# Minibinder design review: a GxxExxY protein

The target is a GxxExxY protein from Candidatus Berkelbacteria.

Target sequence: MHNINKLSFRLIGLIYLVYNRLQYGHKEKIYQQAFEQLLLKEKNCYYKELYCPIKFEEKVVGRYYLDFLIDKKIVVELKVADDIYPKHIKQVLNYLKARSIKLGLIFAVSKDSVKIKRLINT

Starting minibinder: MEVEELIEEVKELSDDPDDLEEAFKFYDEVGKSGVKNLISLAKVVLEGDVEEFREDNIEILAAILNILKKNDIPEKDKKEILEMVKETIKKLKK

All structures and binding outcomes here are computed predictions, not experimental measurements.

## Round 1: Asp56Glu

With Asp56Glu, in binder helix 4, predicted binding is stronger. Aspartate already forms a salt bridge with target Arg118, hydrogen-bonds to Ser8 and rests against Phe9. Glutamate keeps these, adds contact with target Asn5 and Ser8, and gains hydrogen bonds to Asn5 and the Phe9 backbone. The extra methylene probably lets the same charge reach more partners. This becomes the parent sequence.

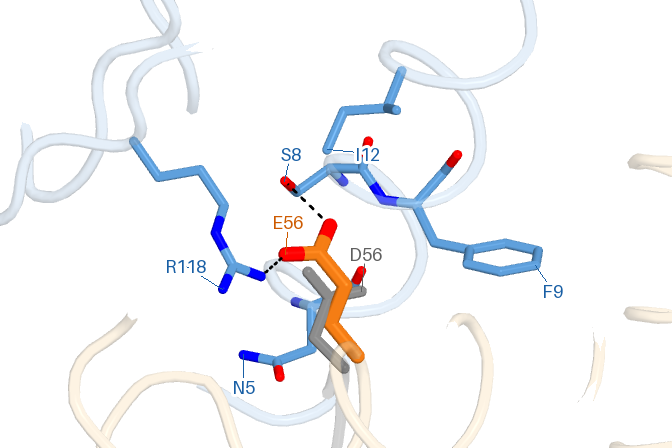
Asp56Glu near target Asn5, Ser8, Phe9 and Arg118, with the old side chain gray, the new one orange and target residues blue. Throughout, dashed lines are the polar contacts of just the one model drawn; some don't hold up in repeat predictions, and the text doesn't count them.

## Round 2: Val50Gly

Val50Gly is predicted to be neutral. Neither residue makes a lasting target contact from this binder loop, which probably explains why the side chain can go. The parent sequence keeps valine.

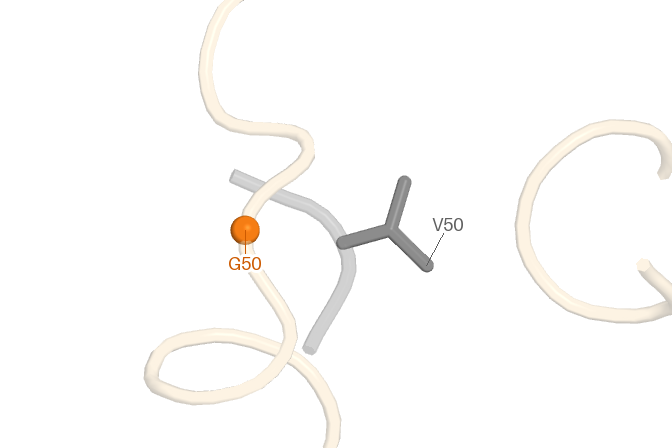
Val50Gly, with no target residue near enough to draw.

## Round 3: Phe53Ser

Phe53Ser is predicted to impair binding severely. From binder helix 4, the phenyl ring lies against target Leu103, Arg118 and Ile120. The serine variant cannot be placed reliably on the target, so its contacts are unknown. A small polar residue presumably leaves this largely hydrophobic patch uncovered. Phe53 stays.

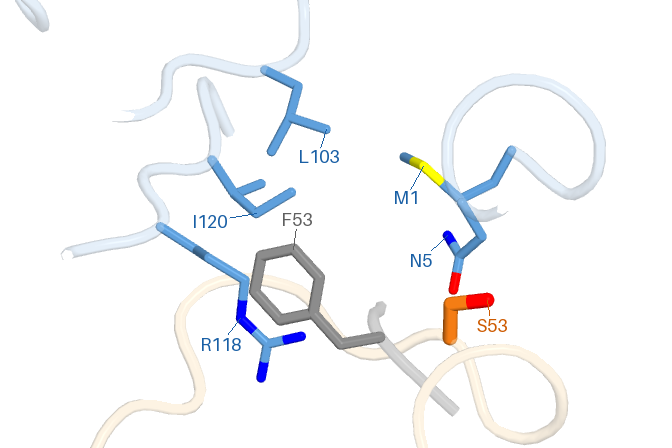
Phe53Ser overlaid on the parent's pose, near target Leu103, Arg118 and Ile120.

## Round 4: Leu41Lys

The Leu41Lys variant is expected to be a much weaker binder. Leucine, in binder helix 3, sits against target Tyr16; with lysine, no dependable model of the complex emerges. Burying a charge in place of this nonpolar contact is a plausible cost, and the mutation is dropped.

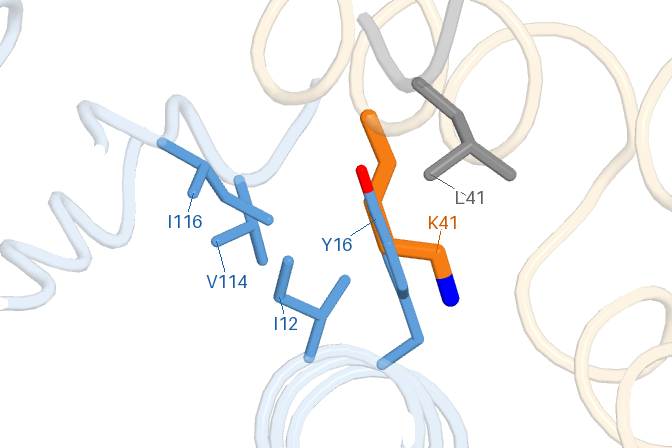
Leu41Lys overlaid on the parent's pose, near target Ile12, Tyr16, Val114 and Ile116.

## Round 5: Ala23Met + Glu55Tyr

Predicted binding is far weaker with Ala23Met + Glu55Tyr. Methionine in binder helix 2 touches target Phe9, as alanine does. In helix 4, Glu55 hydrogen-bonds to target His2 and Asn5 and pairs with Lys6, whereas tyrosine finds no consistent partner.

The binder also shifts, gaining contacts elsewhere while its Tyr27 leaves target Ile12 and Gly13. Either added bulk at 23 or lost polar contacts at 55 could be responsible. Neither mutation is kept.

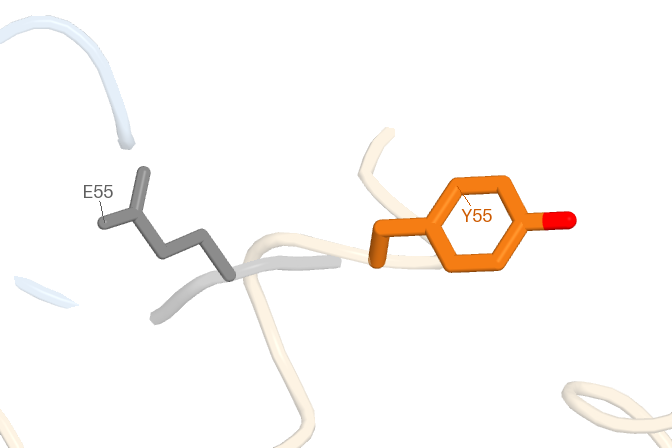
Glu55Tyr with the parent overlaid on the variant's pose, and no target residue near enough to draw.

## Round 6: Glu22Asp + Val44Thr

Glu22Asp + Val44Thr leaves predicted binding essentially unchanged. Neither acid at position 22, in binder helix 2, engages the target steadily. In helix 3, threonine reproduces valine's contacts with target Ile116 and Arg118, including the backbone hydrogen bond to Arg118, probably because the two share a branched shape. The parent sequence stands.

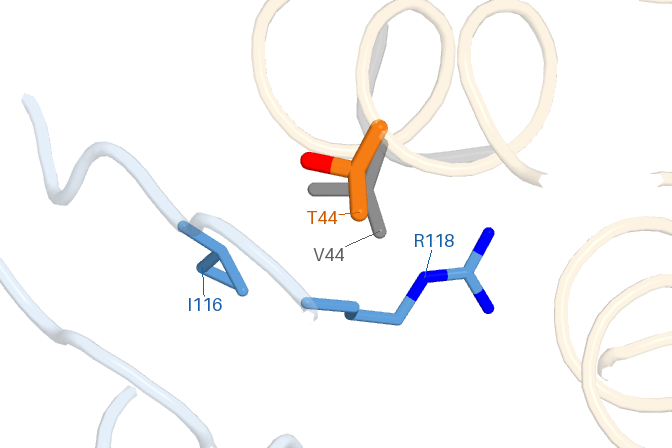
Val44Thr beside target Ile116 and Arg118.

## Round 7: Phe26Gln

Phe26Gln is predicted to have little effect on binding. The ring, in binder helix 2, covers target Phe9, Arg10 and Gly13, while glutamine touches only Arg10. The lost contacts apparently contribute little, so an aromatic residue at the interface is not necessarily an anchor. Phe26 remains in the parent sequence.

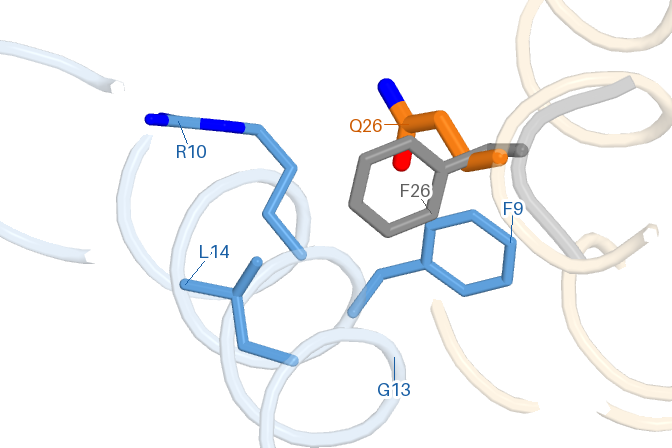
Phe26Gln near target Phe9, Arg10, Gly13 and Leu14.

## Round 8: Phe53Glu

Phe53Glu is predicted to be strongly deleterious. Of the ring's target partners, Leu103, Arg118 and Ile120, glutamate retains only Ile120, and it forms no salt bridge with the arginine. Binder Tyr27 and Leu41 also lose contact with target Gly13 and Tyr16, respectively. The patch seems to need nonpolar coverage more than a complementary charge, and phenylalanine is retained.

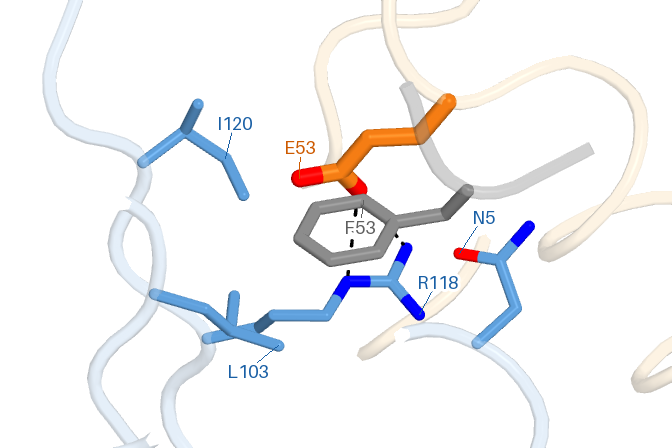
Phe53Glu near target Leu103, Arg118 and Ile120.

## Round 9: Glu55Asp + Glu56Ala

For Glu55Asp + Glu56Ala, neighbors in binder helix 4, predicted binding is weaker. Asp55 still reaches target His2 and Asn5 but loses the Lys6 salt bridge. Ala56 touches only Asn5, giving up glutamate's hydrogen bonds and its pairing with target Arg118. Both shorter side chains shed polar contacts, so the cost cannot be assigned to one. The pair is discarded.

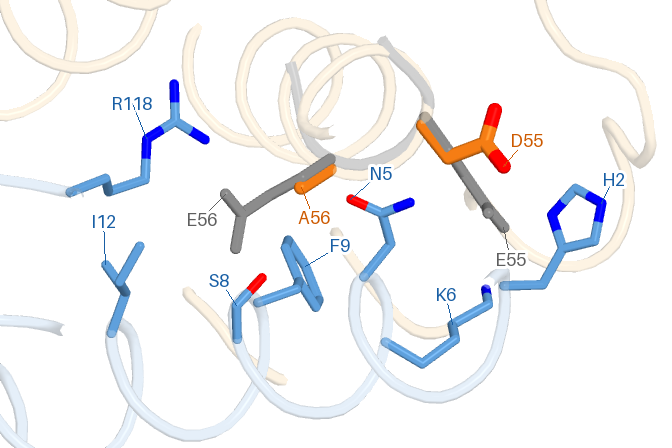
Glu55Asp + Glu56Ala near target His2, Asn5, Lys6, Ser8, Phe9 and Arg118.

## Round 10: Phe53Tyr + Glu55Met

Phe53Tyr + Glu55Met is predicted to impair binding. Tyrosine stays against target Leu103 and Arg118 and hydrogen-bonds to the Leu119 backbone, but loses Ile120. Methionine brushes target His2 without glutamate's hydrogen bonds or Lys6 salt bridge. The new hydrogen bond apparently fails to offset the losses, though tyrosine's own effect is unresolved. The parent sequence is unchanged.

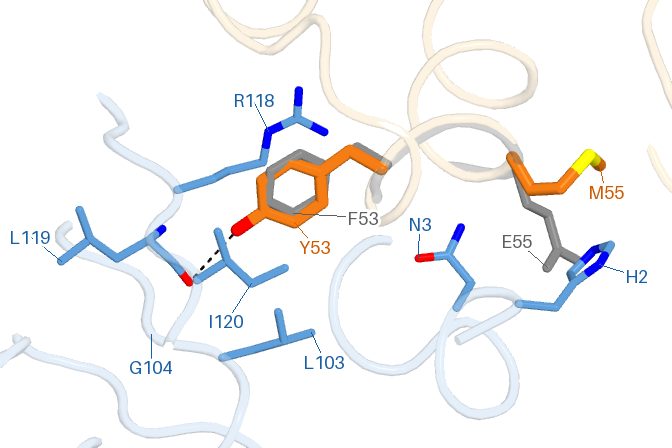
Phe53Tyr + Glu55Met near target His2, Leu103, Arg118, Leu119 and Ile120.

## Round 11: Glu55Gln + Glu56Asn

Glu55Gln + Glu56Asn is expected to give a weaker binder. Gln55 keeps only a contact with target Asn5. Asn56 touches Asn5 and hydrogen-bonds to target Arg118, but no longer reaches Ser8 or Phe9. Neutral amides cannot form the salt bridges to target Lys6 and Arg118, so lost charge and shorter reach may both contribute. Both glutamates stay.

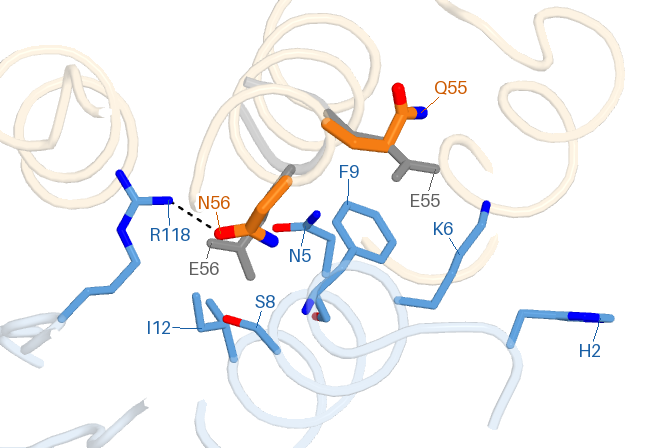
Glu55Gln + Glu56Asn near target His2, Asn5, Lys6, Ser8, Phe9 and Arg118.

## Round 12: Glu47Asp + Glu56Lys

With Glu47Asp + Glu56Lys, predicted binding is much weaker. In a binder loop, Asp47 gains a salt bridge to target Lys117 where glutamate has no regular partner. Lys56 lies along target Asn5, Lys6 and Phe9, without glutamate's hydrogen bonds or Arg118 salt bridge. Reversing the charge near basic target residues is the likelier cause, although it is not isolated here. Neither mutation goes forward.

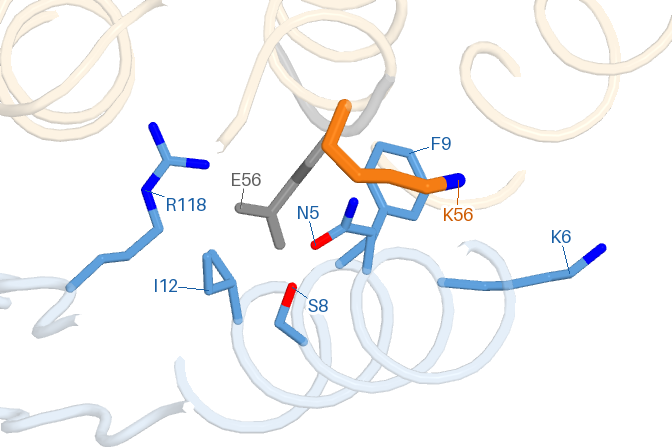
Glu56Lys near target Asn5, Lys6, Ser8, Phe9 and Arg118.

## Round 13: Phe26Asp + Asn37Tyr

The combination Phe26Asp + Asn37Tyr is predicted to be highly deleterious. Asn37, in binder helix 3, touches target Tyr16, Tyr19 and Ser113 and hydrogen-bonds to the backbone of Val114 in a strand. Tyrosine instead lies along the target helix at Phe9, Ile12, Gly13 and Tyr16, bonding to the Phe9 backbone. Asp26 trades the ring's contacts for a salt bridge to target Lys6.

The binder settles in a different position, and its Asp19, Ala23 and Tyr27 lose interactions. Since position 26 tolerates glutamine, the bulky tyrosine is a reasonable suspect, but aspartate may contribute. Both are set aside.

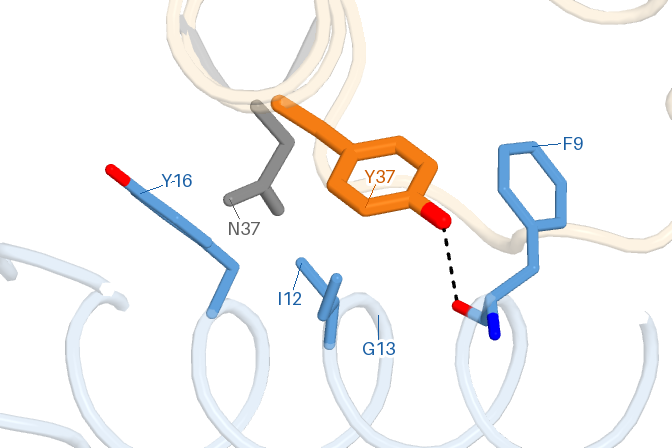
Asn37Tyr with the parent overlaid on the variant's pose, near target Phe9, Ile12, Gly13 and Tyr16.

## Round 14: Glu52Met + Glu59Leu

Glu52Met + Glu59Leu, both in binder helix 4, is predicted to improve binding. Methionine keeps glutamate's contact with target Ile120 and its backbone hydrogen bond to Asn5, and also reaches Lys102. Leucine stays against target Phe9 while giving up a salt bridge to Lys6. Elsewhere, binder Glu22 pairs with target Arg10, binder Ser40 hydrogen-bonds to target Tyr16, and the binder's Glu47 backbone bonds to target Arg118.

Nonpolar side chains probably suit Ile120 and Phe9 better than carboxylates do, though neither mutation can be credited alone. Both join Asp56Glu in the parent sequence.

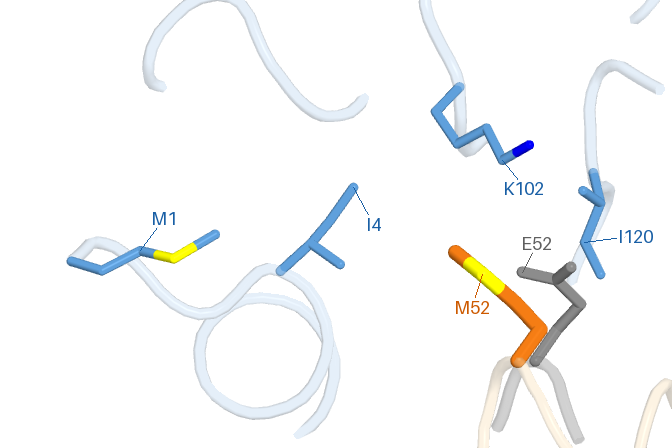
Glu52Met near target Ile4, Lys102 and Ile120.

## Round 15: Ser40Asn + Glu56Lys

Ser40Asn + Glu56Lys is predicted to impair binding greatly. In binder helix 3, asparagine preserves serine's hydrogen bond to the target Val114 backbone but swaps Tyr16 for Ser113. Lys56 still bonds to target Ser8, yet puts a positive charge beside Arg118 where glutamate forms a salt bridge. Repulsion is a plausible cause and fits round 12, although lysine has a companion mutation both times. The pair is rejected.

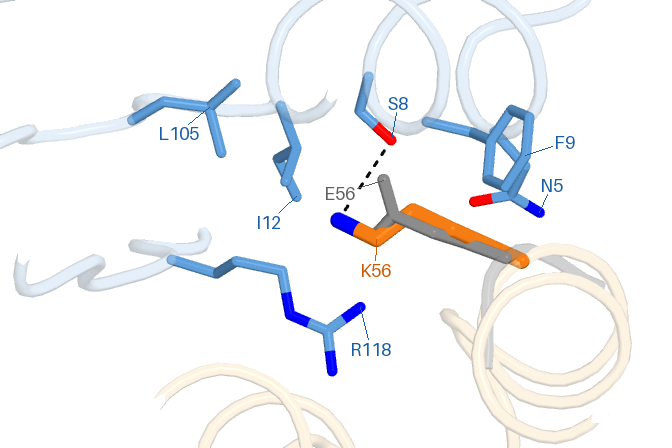
Glu56Lys near target Asn5, Ser8, Phe9, Leu105 and Arg118.

## Round 16: Glu56Met

Predicted binding is weaker with Glu56Met. Methionine fills a similar space against target Asn5, Ser8, Phe9 and Arg118 and keeps the backbone hydrogen bond to Asn5. However, it cannot make the Arg118 salt bridge or the hydrogen bonds to Ser8 and Phe9. As a lone mutation, it suggests that the carboxylate matters beyond simply filling the site. Glu56 is kept.

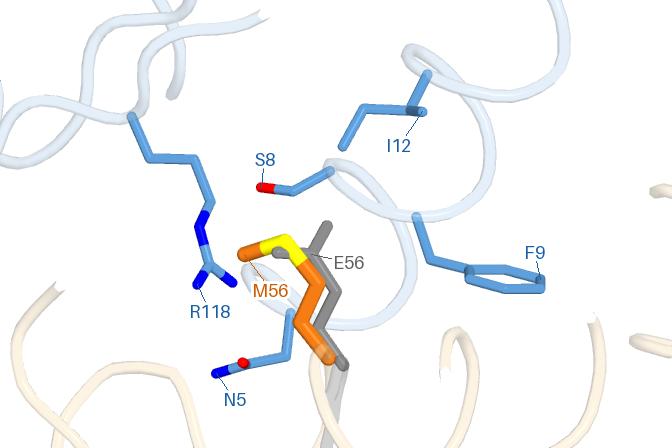
Glu56Met near target Asn5, Ser8, Phe9 and Arg118.

## Round 17: Asn37Ala + Phe53Ser

The Asn37Ala + Phe53Ser variant is expected to be a far weaker binder. Its placement is too uncertain to read contacts from. The mutations remove the amide beside target Tyr16, Ser113 and Val114 and the ring covering Leu103, Arg118 and Ile120. Phe53Ser alone has a similar effect in round 3, so little can be learned about Ala37. Neither is adopted.

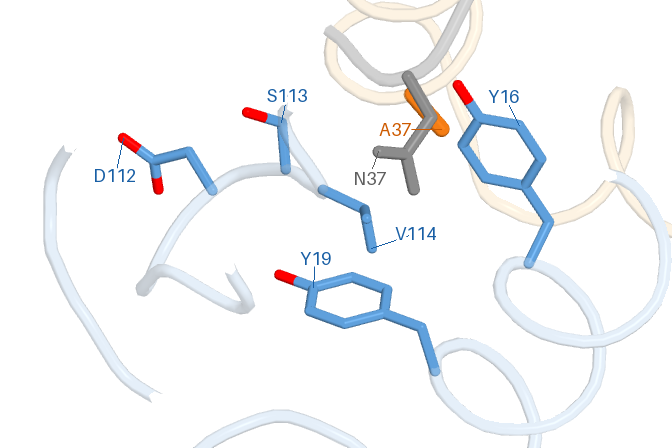
Asn37Ala overlaid on the parent's pose, near target Tyr16, Ser113 and Val114.

## Round 18: Phe26Tyr + Leu59Gln

Phe26Tyr + Leu59Gln makes predicted binding much weaker. Tyrosine keeps target Arg10 and hydrogen-bonds to Glu42, but leaves Gly13 and Leu14. Glutamine still touches target Phe9, now with a polar side chain. Binder Glu22 and Ser40 lose their bonds to target Arg10 and Tyr16. These differences do not clearly explain so large a drop, given that earlier variants tolerate Gln26 and Glu59. The parent sequence holds.

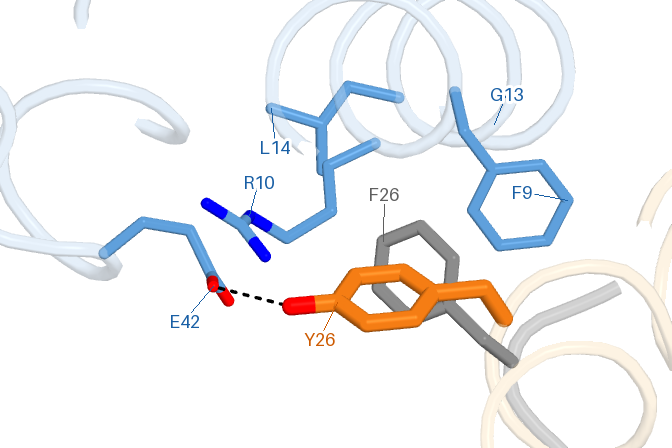
Phe26Tyr near target Arg10, Gly13, Leu14 and Glu42.

## Round 19: Phe53Arg

Phe53Arg is predicted to be severely deleterious. Arginine spans the same target residues as the ring, Leu103, Arg118 and Ile120, and adds a hydrogen bond to Asn5. It also brings its positive charge close to Arg118, while binder Ser40, Glu47 and Met52 lose hydrogen bonds. Repulsion and a polar group on a nonpolar patch probably outweigh the preserved contacts. Phenylalanine stays.

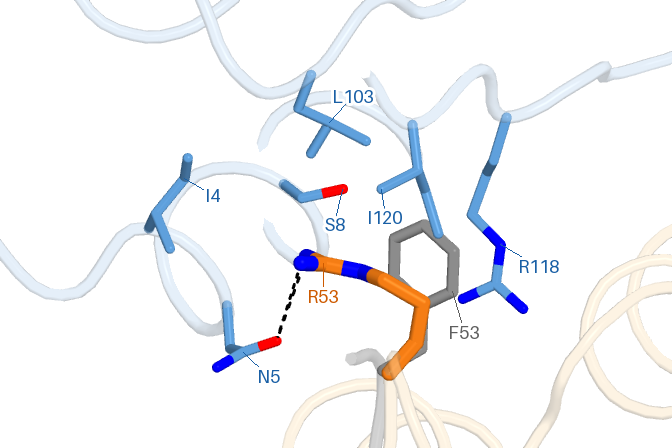
Phe53Arg near target Asn5, Leu103, Arg118 and Ile120.

## The resulting design

The best design is the round 14 sequence, carrying Glu52Met + Asp56Glu + Glu59Leu. Its predicted binding is much stronger than the starting design's, and its interface is modelled with confidence.

Final sequence: MEVEELIEEVKELSDDPDDLEEAFKFYDEVGKSGVKNLISLAKVVLEGDVEMFREENILILAAILNILKKNDIPEKDKKEILEMVKETIKKLKK

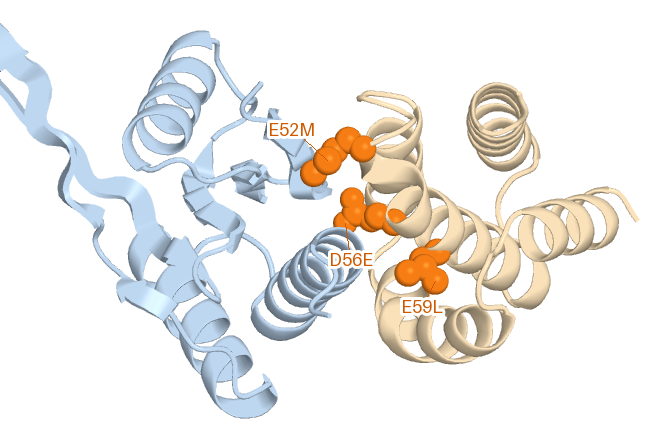
The whole final complex, with the target pale blue, the binder pale orange and side chains that differ from the start as orange spheres.

## What this target wants from a binder

The predictions favor phenylalanine at binder position 53, over target Leu103, Arg118 and Ile120; serine, glutamate and arginine are each very costly there. At 56 they favor glutamate, whose length and charge link target Arg118 with Asn5, Ser8 and Phe9. Leucine is preferred to lysine at 41, against target Tyr16. The nonpolar pair Met52 and Leu59, facing target Ile120 and Phe9, is favored over two glutamates.

Glu55 near the target's N-terminus, and the small polar Asn37 and Ser40 at the target's Val114 backbone, seem worth keeping, though they are only changed alongside other mutations. Binder Tyr27 lies along target Phe9, Ile12 and Gly13 but is untested. There appears to be room for glycine at 50, glutamine at 26, and aspartate at 22 together with threonine at 44, without predicted gain.

The predictions argue against positive charge near target Arg118, charged residues at the hydrophobic contacts of 41 and 53, and, less certainly, bulk at 23 or 37. They favor filling each site with matching chemistry, since a new hydrogen bond or salt bridge does not by itself signal stronger predicted binding.